# Substitutions in a minibinder against a Cellvibrionaceae LysM protein

The site on the peptidoglycan-binding LysM protein from Cellvibrionaceae posed a mixed chemical problem. Its strands displayed leucine and valine side chains among acidic and basic residues, so a binder faced nonpolar surface and charges of both signs. All structures and binding outcomes described here came from computation, and none was measured.

Target sequence: MLEFSIKPRLCVLSAGEEVCRDTLEVRWSADRARSLCLYRADDDQPLRCWEQATKGSFNFELSARATTRFQLREQGAGEPLGQQDFRVVHEERKYRHPRRNPWSFF

Starting minibinder of 71 residues: SEDFFERIVLYFLQFEQQHEEQLGPRLRRIRRQFKQFLRELQQQDFDEEQEQEIEQMFQQFLQRILRQFLQ

The binder met the site with two helices and nearby loops. Each design was made from, and compared with, the best one so far, called the reference.

## E6I+E20D

The predicted effect of E6I+E20D was strongly negative. In helix 1, binder Glu6 had formed salt bridges with target Arg9 and Arg87 and rested against Leu10, whereas binder Glu20 had only grazed target Lys94. The variant could not be placed reliably. Losing the Glu6 carboxylate was a plausible cause, although the two substitutions were not separated.

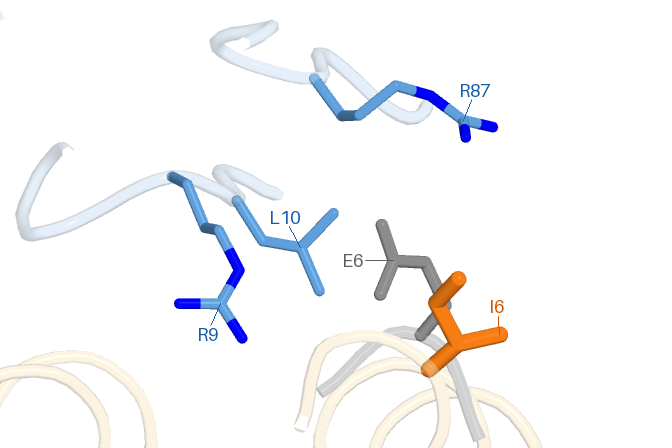
E6I beside target Arg9, Leu10 and Arg87, with the old side chain in gray, the new one in orange and target residues in blue. Here and below, any dashes link polar atoms that lie close in one sampled model; a bond that most other predictions lack is treated as absent in the text.

## L13F

L13F made the design more likely to bind, by the model, and was carried forward. Binder Leu13, in helix 1, had touched only target Glu91, but phenylalanine also reached Val12 and Val89. The larger ring probably covered this nonpolar patch better. The pose shifted, and binder Glu6 lost its salt bridge to target Arg9.

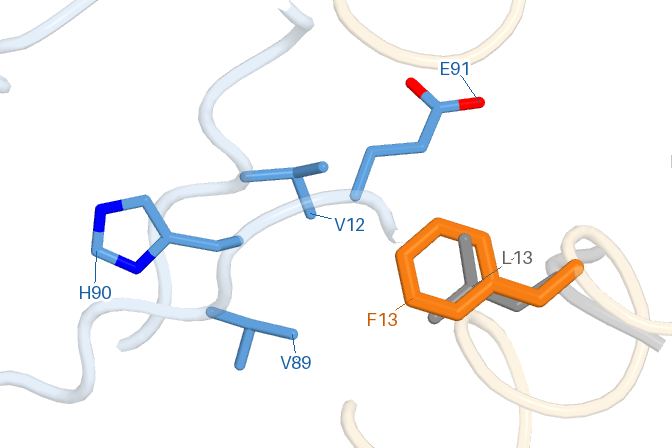
L13F with target Val12, Val89, His90 and Glu91.

## F5L

F5L was expected to hurt. Both side chains at this helix 1 position lay against target Arg9 and Leu10. However, binder Val9 lost contact with target Leu10, as did binder Lys35 with the surface of target Val12. The smaller residue may have loosened the fit, even though binder Glu6 paired with target Arg9 again.

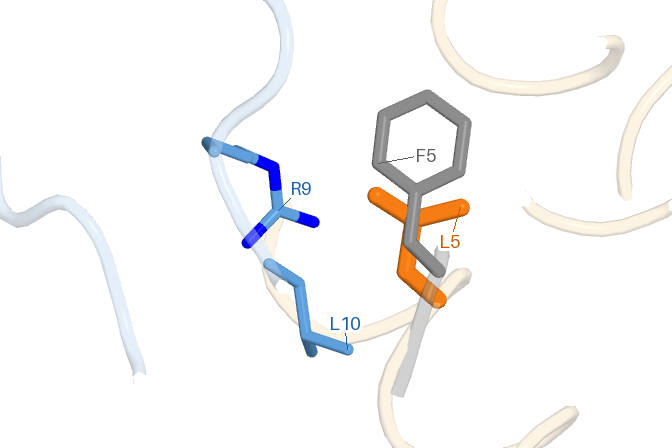
F5L next to target Arg9 and Leu10.

## R31M+Q42N

By the model, R31M+Q42N was far less likely to bind than the reference. In helix 2, binder Arg31 had formed a salt bridge with target Glu91, and binder Gln42 had touched target Pro8 and Leu10 while hydrogen bonding to the backbone of Arg9 and Leu10. No dependable pose emerged. Methionine lacks the charge and asparagine the reach, so either could have contributed.

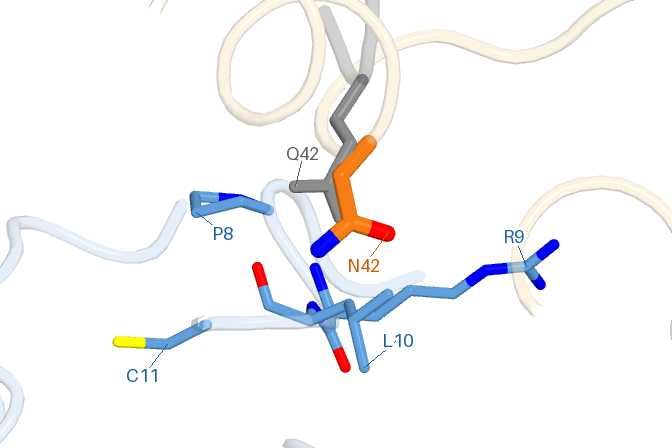
Q42N near target Pro8, Arg9, Leu10 and Cys11, with the variant overlaid on the earlier design's pose.

## E6D+D45P

E6D+D45P had a large negative predicted effect. Binder Glu6 had paired with target Arg87, and binder Asp45, in a loop, with target Lys7. The variant's position on the target was uncertain. Aspartate shortened one acidic side chain, while proline removed the other and restricted the backbone; this design alone could not distinguish their effects.

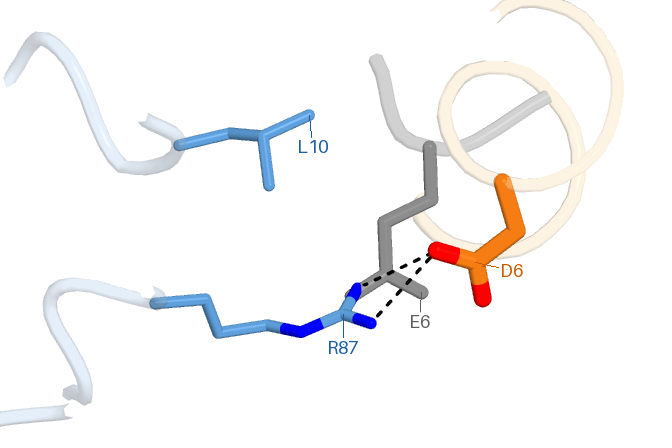
E6D with target Leu10 and Arg87.

## E20Y

The predicted effect of E20Y was negative. In the reference, binder Glu20 lay against target Lys94 and formed a salt bridge with it. Tyrosine kept the contact without the charge pairing, suggesting that the acid suited this neighbor better. Binder Phe5 also lost contact with target Leu10.

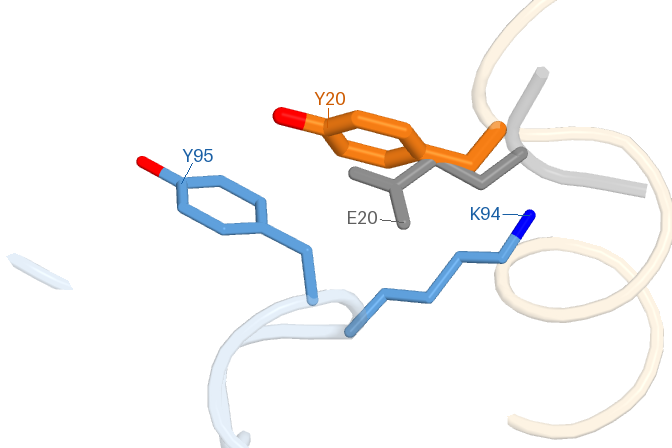
E20Y beside target Lys94 and Tyr95.

## F13N

F13N was expected to hurt severely. Where binder Phe13 had covered target Val12, Val89 and Glu91, the small, polar asparagine merely brushed Glu91. Other binder residues also lost packing against target Leu10 and Val12. Together with L13F, this suggested that the patch favored a large hydrophobic group.

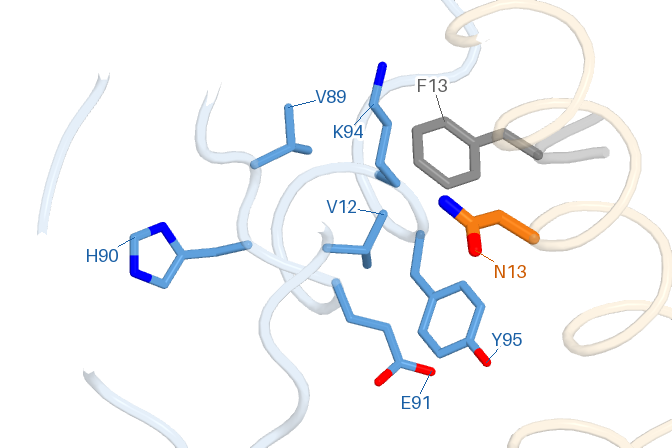
F13N among target residues including Val12, Val89 and Glu91.

## E16Q

E16Q was less likely to bind, by the model. Binder Glu16, in helix 1, had sat close to the like charge of target Glu91, and glutamine replaced that apparent repulsion with a hydrogen bond. The contacts did not explain the result.

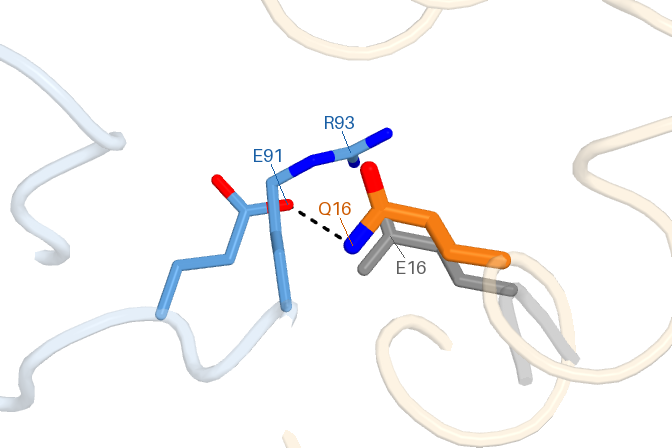
E16Q near target Glu91 and Arg93.

## E6D

On its own, E6D had a strongly negative predicted effect. Aspartate retained the salt bridge to target Arg87 but no longer touched Leu10, and binder Phe5 and Lys35 lost packing against target Leu10 and Val12, respectively. Charge alone appeared insufficient without glutamate's extra methylene. This substitution could have accounted for the E6D+D45P result, leaving the effect of D45P unknown.

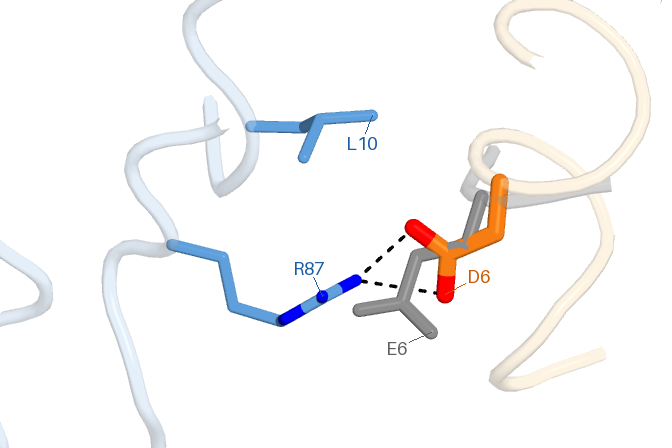
E6D alongside target Leu10 and Arg87.

## E2V

E2V was predicted to be roughly neutral and was not kept. Binder Glu2, in the N-terminal loop, had only skimmed target Arg9, and valine found no stable partner. Binder Phe5 lost contact with target Leu10 at no evident cost.

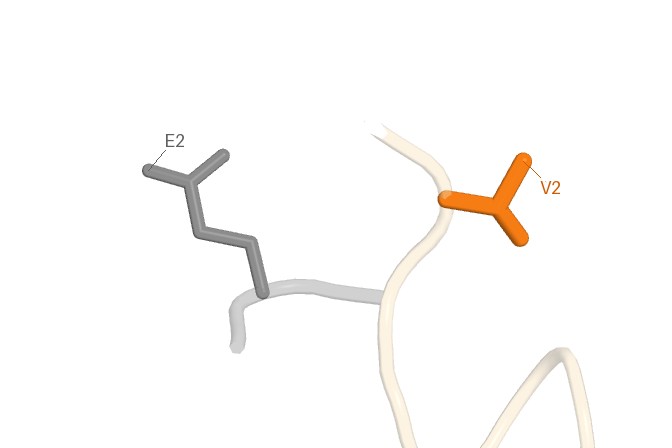
E2V with the old binder overlaid on the new pose and no target residue near enough to draw.

## R39N

R39N left the design far less likely to bind, by the model. Binder Arg39, in helix 2, had formed a salt bridge with target Asp22, whereas the short, neutral asparagine made no lasting contact. That ion pair therefore appeared important.

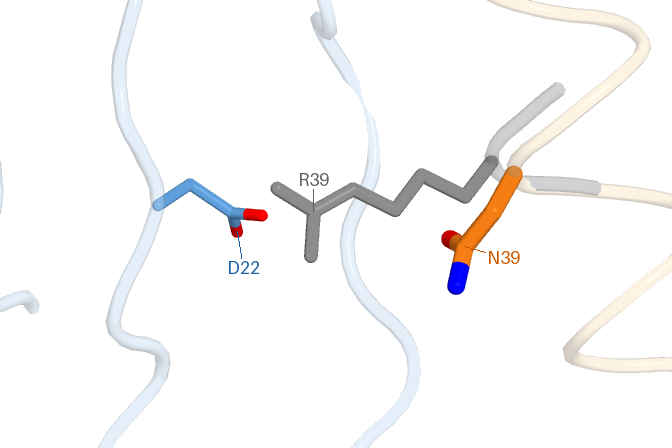
R39N with target Asp22.

## K35Y

K35Y was expected to hurt greatly. From helix 2, binder Lys35 had touched target Val12, hydrogen bonded to Ser14 and formed a salt bridge with Glu17. Tyrosine kept the Val12 contact but exchanged both polar interactions for a hydrogen bond to target Glu91. A flexible chain ending in a positive charge seemed better matched to this target loop.

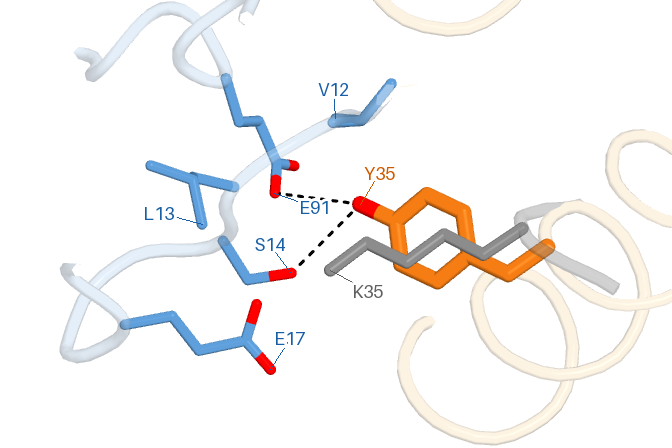
K35Y among target Val12, Leu13, Ser14, Glu17 and Glu91.

## E6N

With E6N, the design was much less likely to bind, by the model. Binder Glu6 had rested on target Leu10 and paired with Arg87, but the variant adopted no reliable pose. Asparagine is both shorter and uncharged, so it probably served neither contact well.

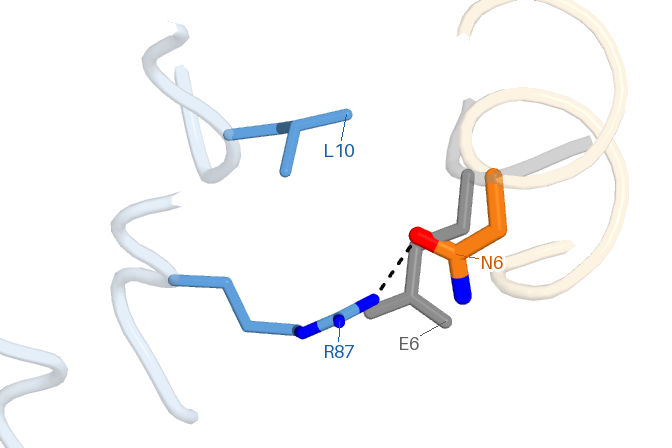
E6N next to target Leu10 and Arg87.

## Q17E+R32Q

The predicted effect of Q17E+R32Q was positive, and this design became the reference. Binder Gln17, in helix 1, had grazed target Lys94, but its replacement made no persistent contact, nor did either residue at position 32 in helix 2. Direct contacts thus offered no explanation. Both substitutions made the binder more negative, which may have improved longer-range electrostatics, but neither could be credited alone.

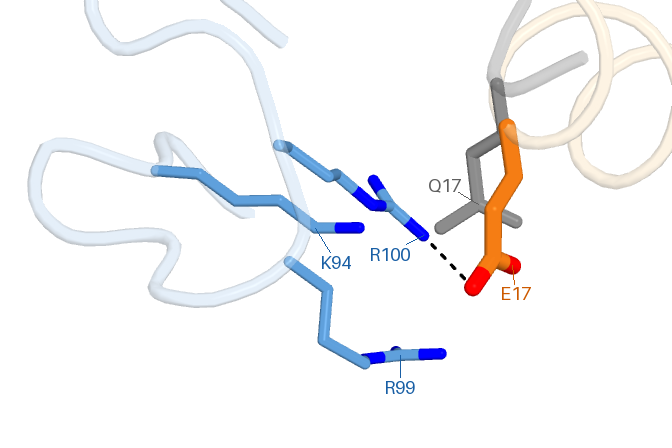
Q17E with target Lys94, Arg99 and Arg100.

## Q43M

Q43M was expected to help and was carried forward. Binder Gln43, in helix 2, had scarcely reached target Lys7 and Pro8, whereas methionine settled against both. Its nonpolar chain probably suited the proline ring and the lysine's methylenes. Elsewhere, binder Glu20 regained its salt bridge to target Lys94, while binder Ser1 lost a backbone hydrogen bond to target Arg9 and binder Val9 left target Leu10.

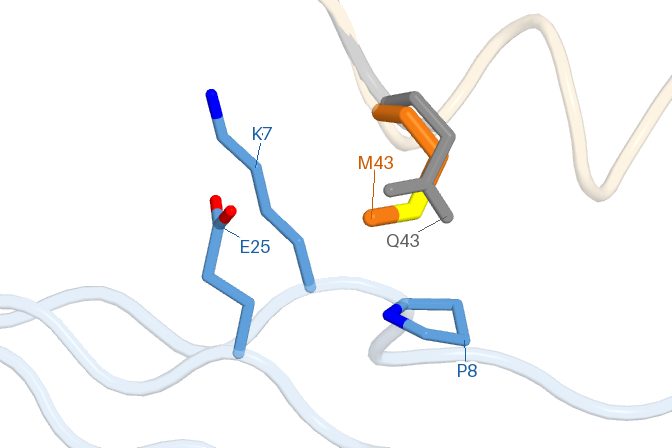
Q43M beside target Lys7, Pro8 and Glu25.

## R31Q

R31Q had an essentially neutral predicted effect and was not retained. Glutamine gave up binder Arg31's salt bridge to target Glu91 and only brushed Ser14 and Glu91. Binder Glu20 also parted from target Lys94. The Arg31 bridge thus seemed dispensable, pointing indirectly to Q42N as the liability in R31M+Q42N.

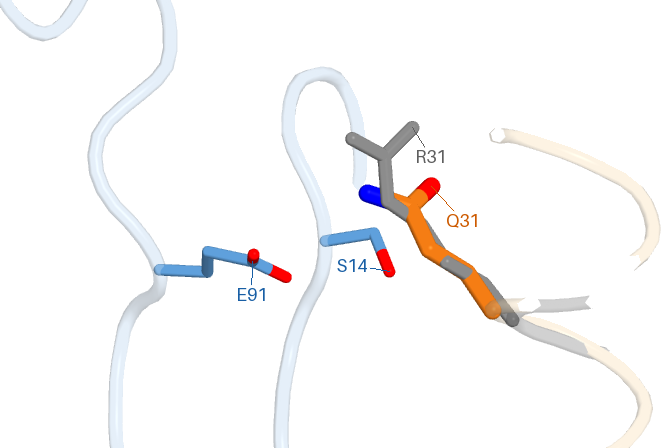
R31Q near target Ser14 and Glu91.

## K35A+R39K

K35A+R39K was expected to hurt. Binder Lys39 preserved the salt bridge to target Asp22, but binder Ala35 kept none of the contacts with target Val12, Ser14 and Glu17. Binder Arg31 also approached the like charge of target Arg93, and binder Glu20 lost target Lys94. Truncation at position 35 was the likelier cause, although it was not isolated.

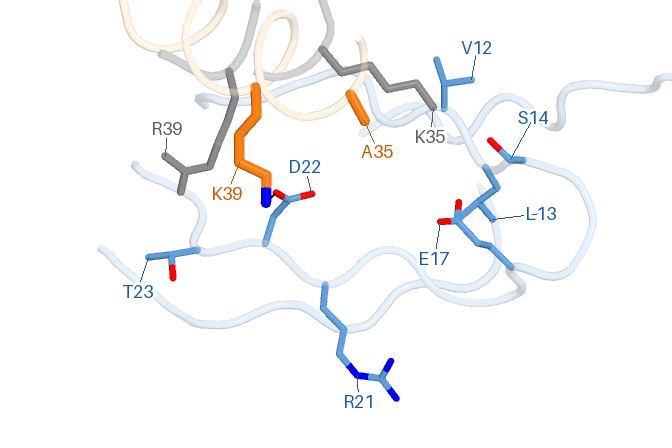
K35A+R39K among target residues including Val12, Ser14, Glu17 and Asp22.

## L10Y

L10Y was about as likely to bind as the reference, by the model, and was not kept. Binder Leu10, in helix 1, had no stable partner, whereas tyrosine reached target Trp103. That gain may have been offset as binder Glu20 lost target Lys94 and binder Met43 lost target Pro8.

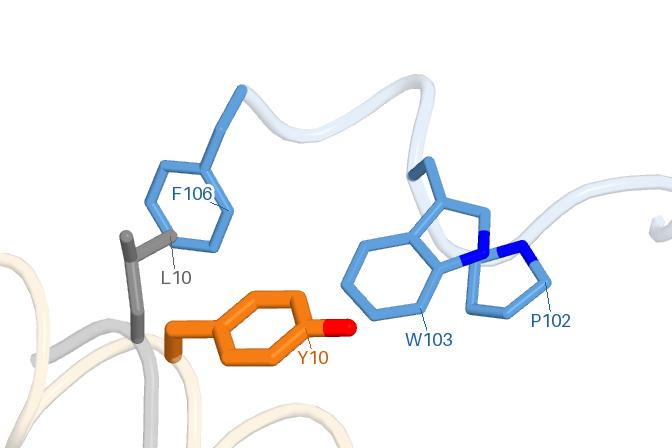
L10Y with target Pro102, Trp103 and Phe106.

## L13F+Q17E+R32Q+Q43M

The best design combined L13F+Q17E+R32Q+Q43M. By the model, it was far more likely to bind than the starting minibinder, and its interface was predicted with confidence.

Final sequence: SEDFFERIVLYFFQFEEQHEEQLGPRLRRIRQQFKQFLRELQMQDFDEEQEQEIEQMFQQFLQRILRQFLQ

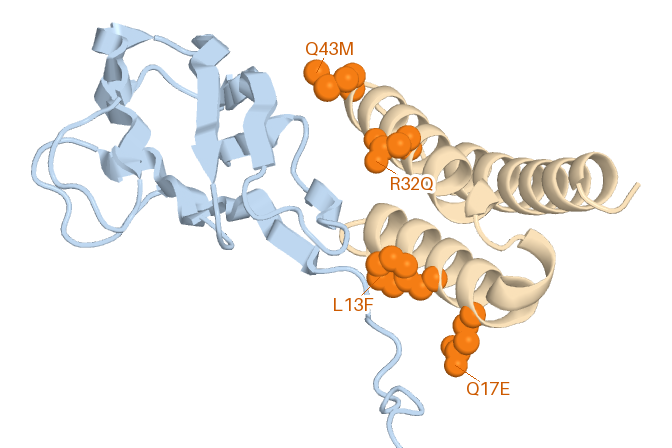
The final complex, with the target in pale blue, the binder in pale orange and side chains that differ from the start as orange spheres.

The predictions favored a binder that combined nonpolar cover with well-placed charges. In helix 1, they preferred phenylalanine at position 5 against target Arg9 and at 13 over target Val12 and Val89. Position 6 called for glutamate, long enough to reach both target Leu10 and Arg87, and glutamate also outperformed uncharged replacements at 16 and 20. In helix 2, they favored lysine at 35 facing target Ser14 and Glu17, a long basic residue at 39 facing target Asp22, and methionine at 43 against target Lys7 and Pro8. Binder Gln42, which hydrogen bonded to the target backbone, appeared worth keeping on indirect evidence.

Binder positions 2, 10 and 31 each tolerated a substitution. The predictions argued against shortening the side chain at 6, replacing the rings at 5 and 13 with smaller groups, and removing the positive charge at 35 or 39.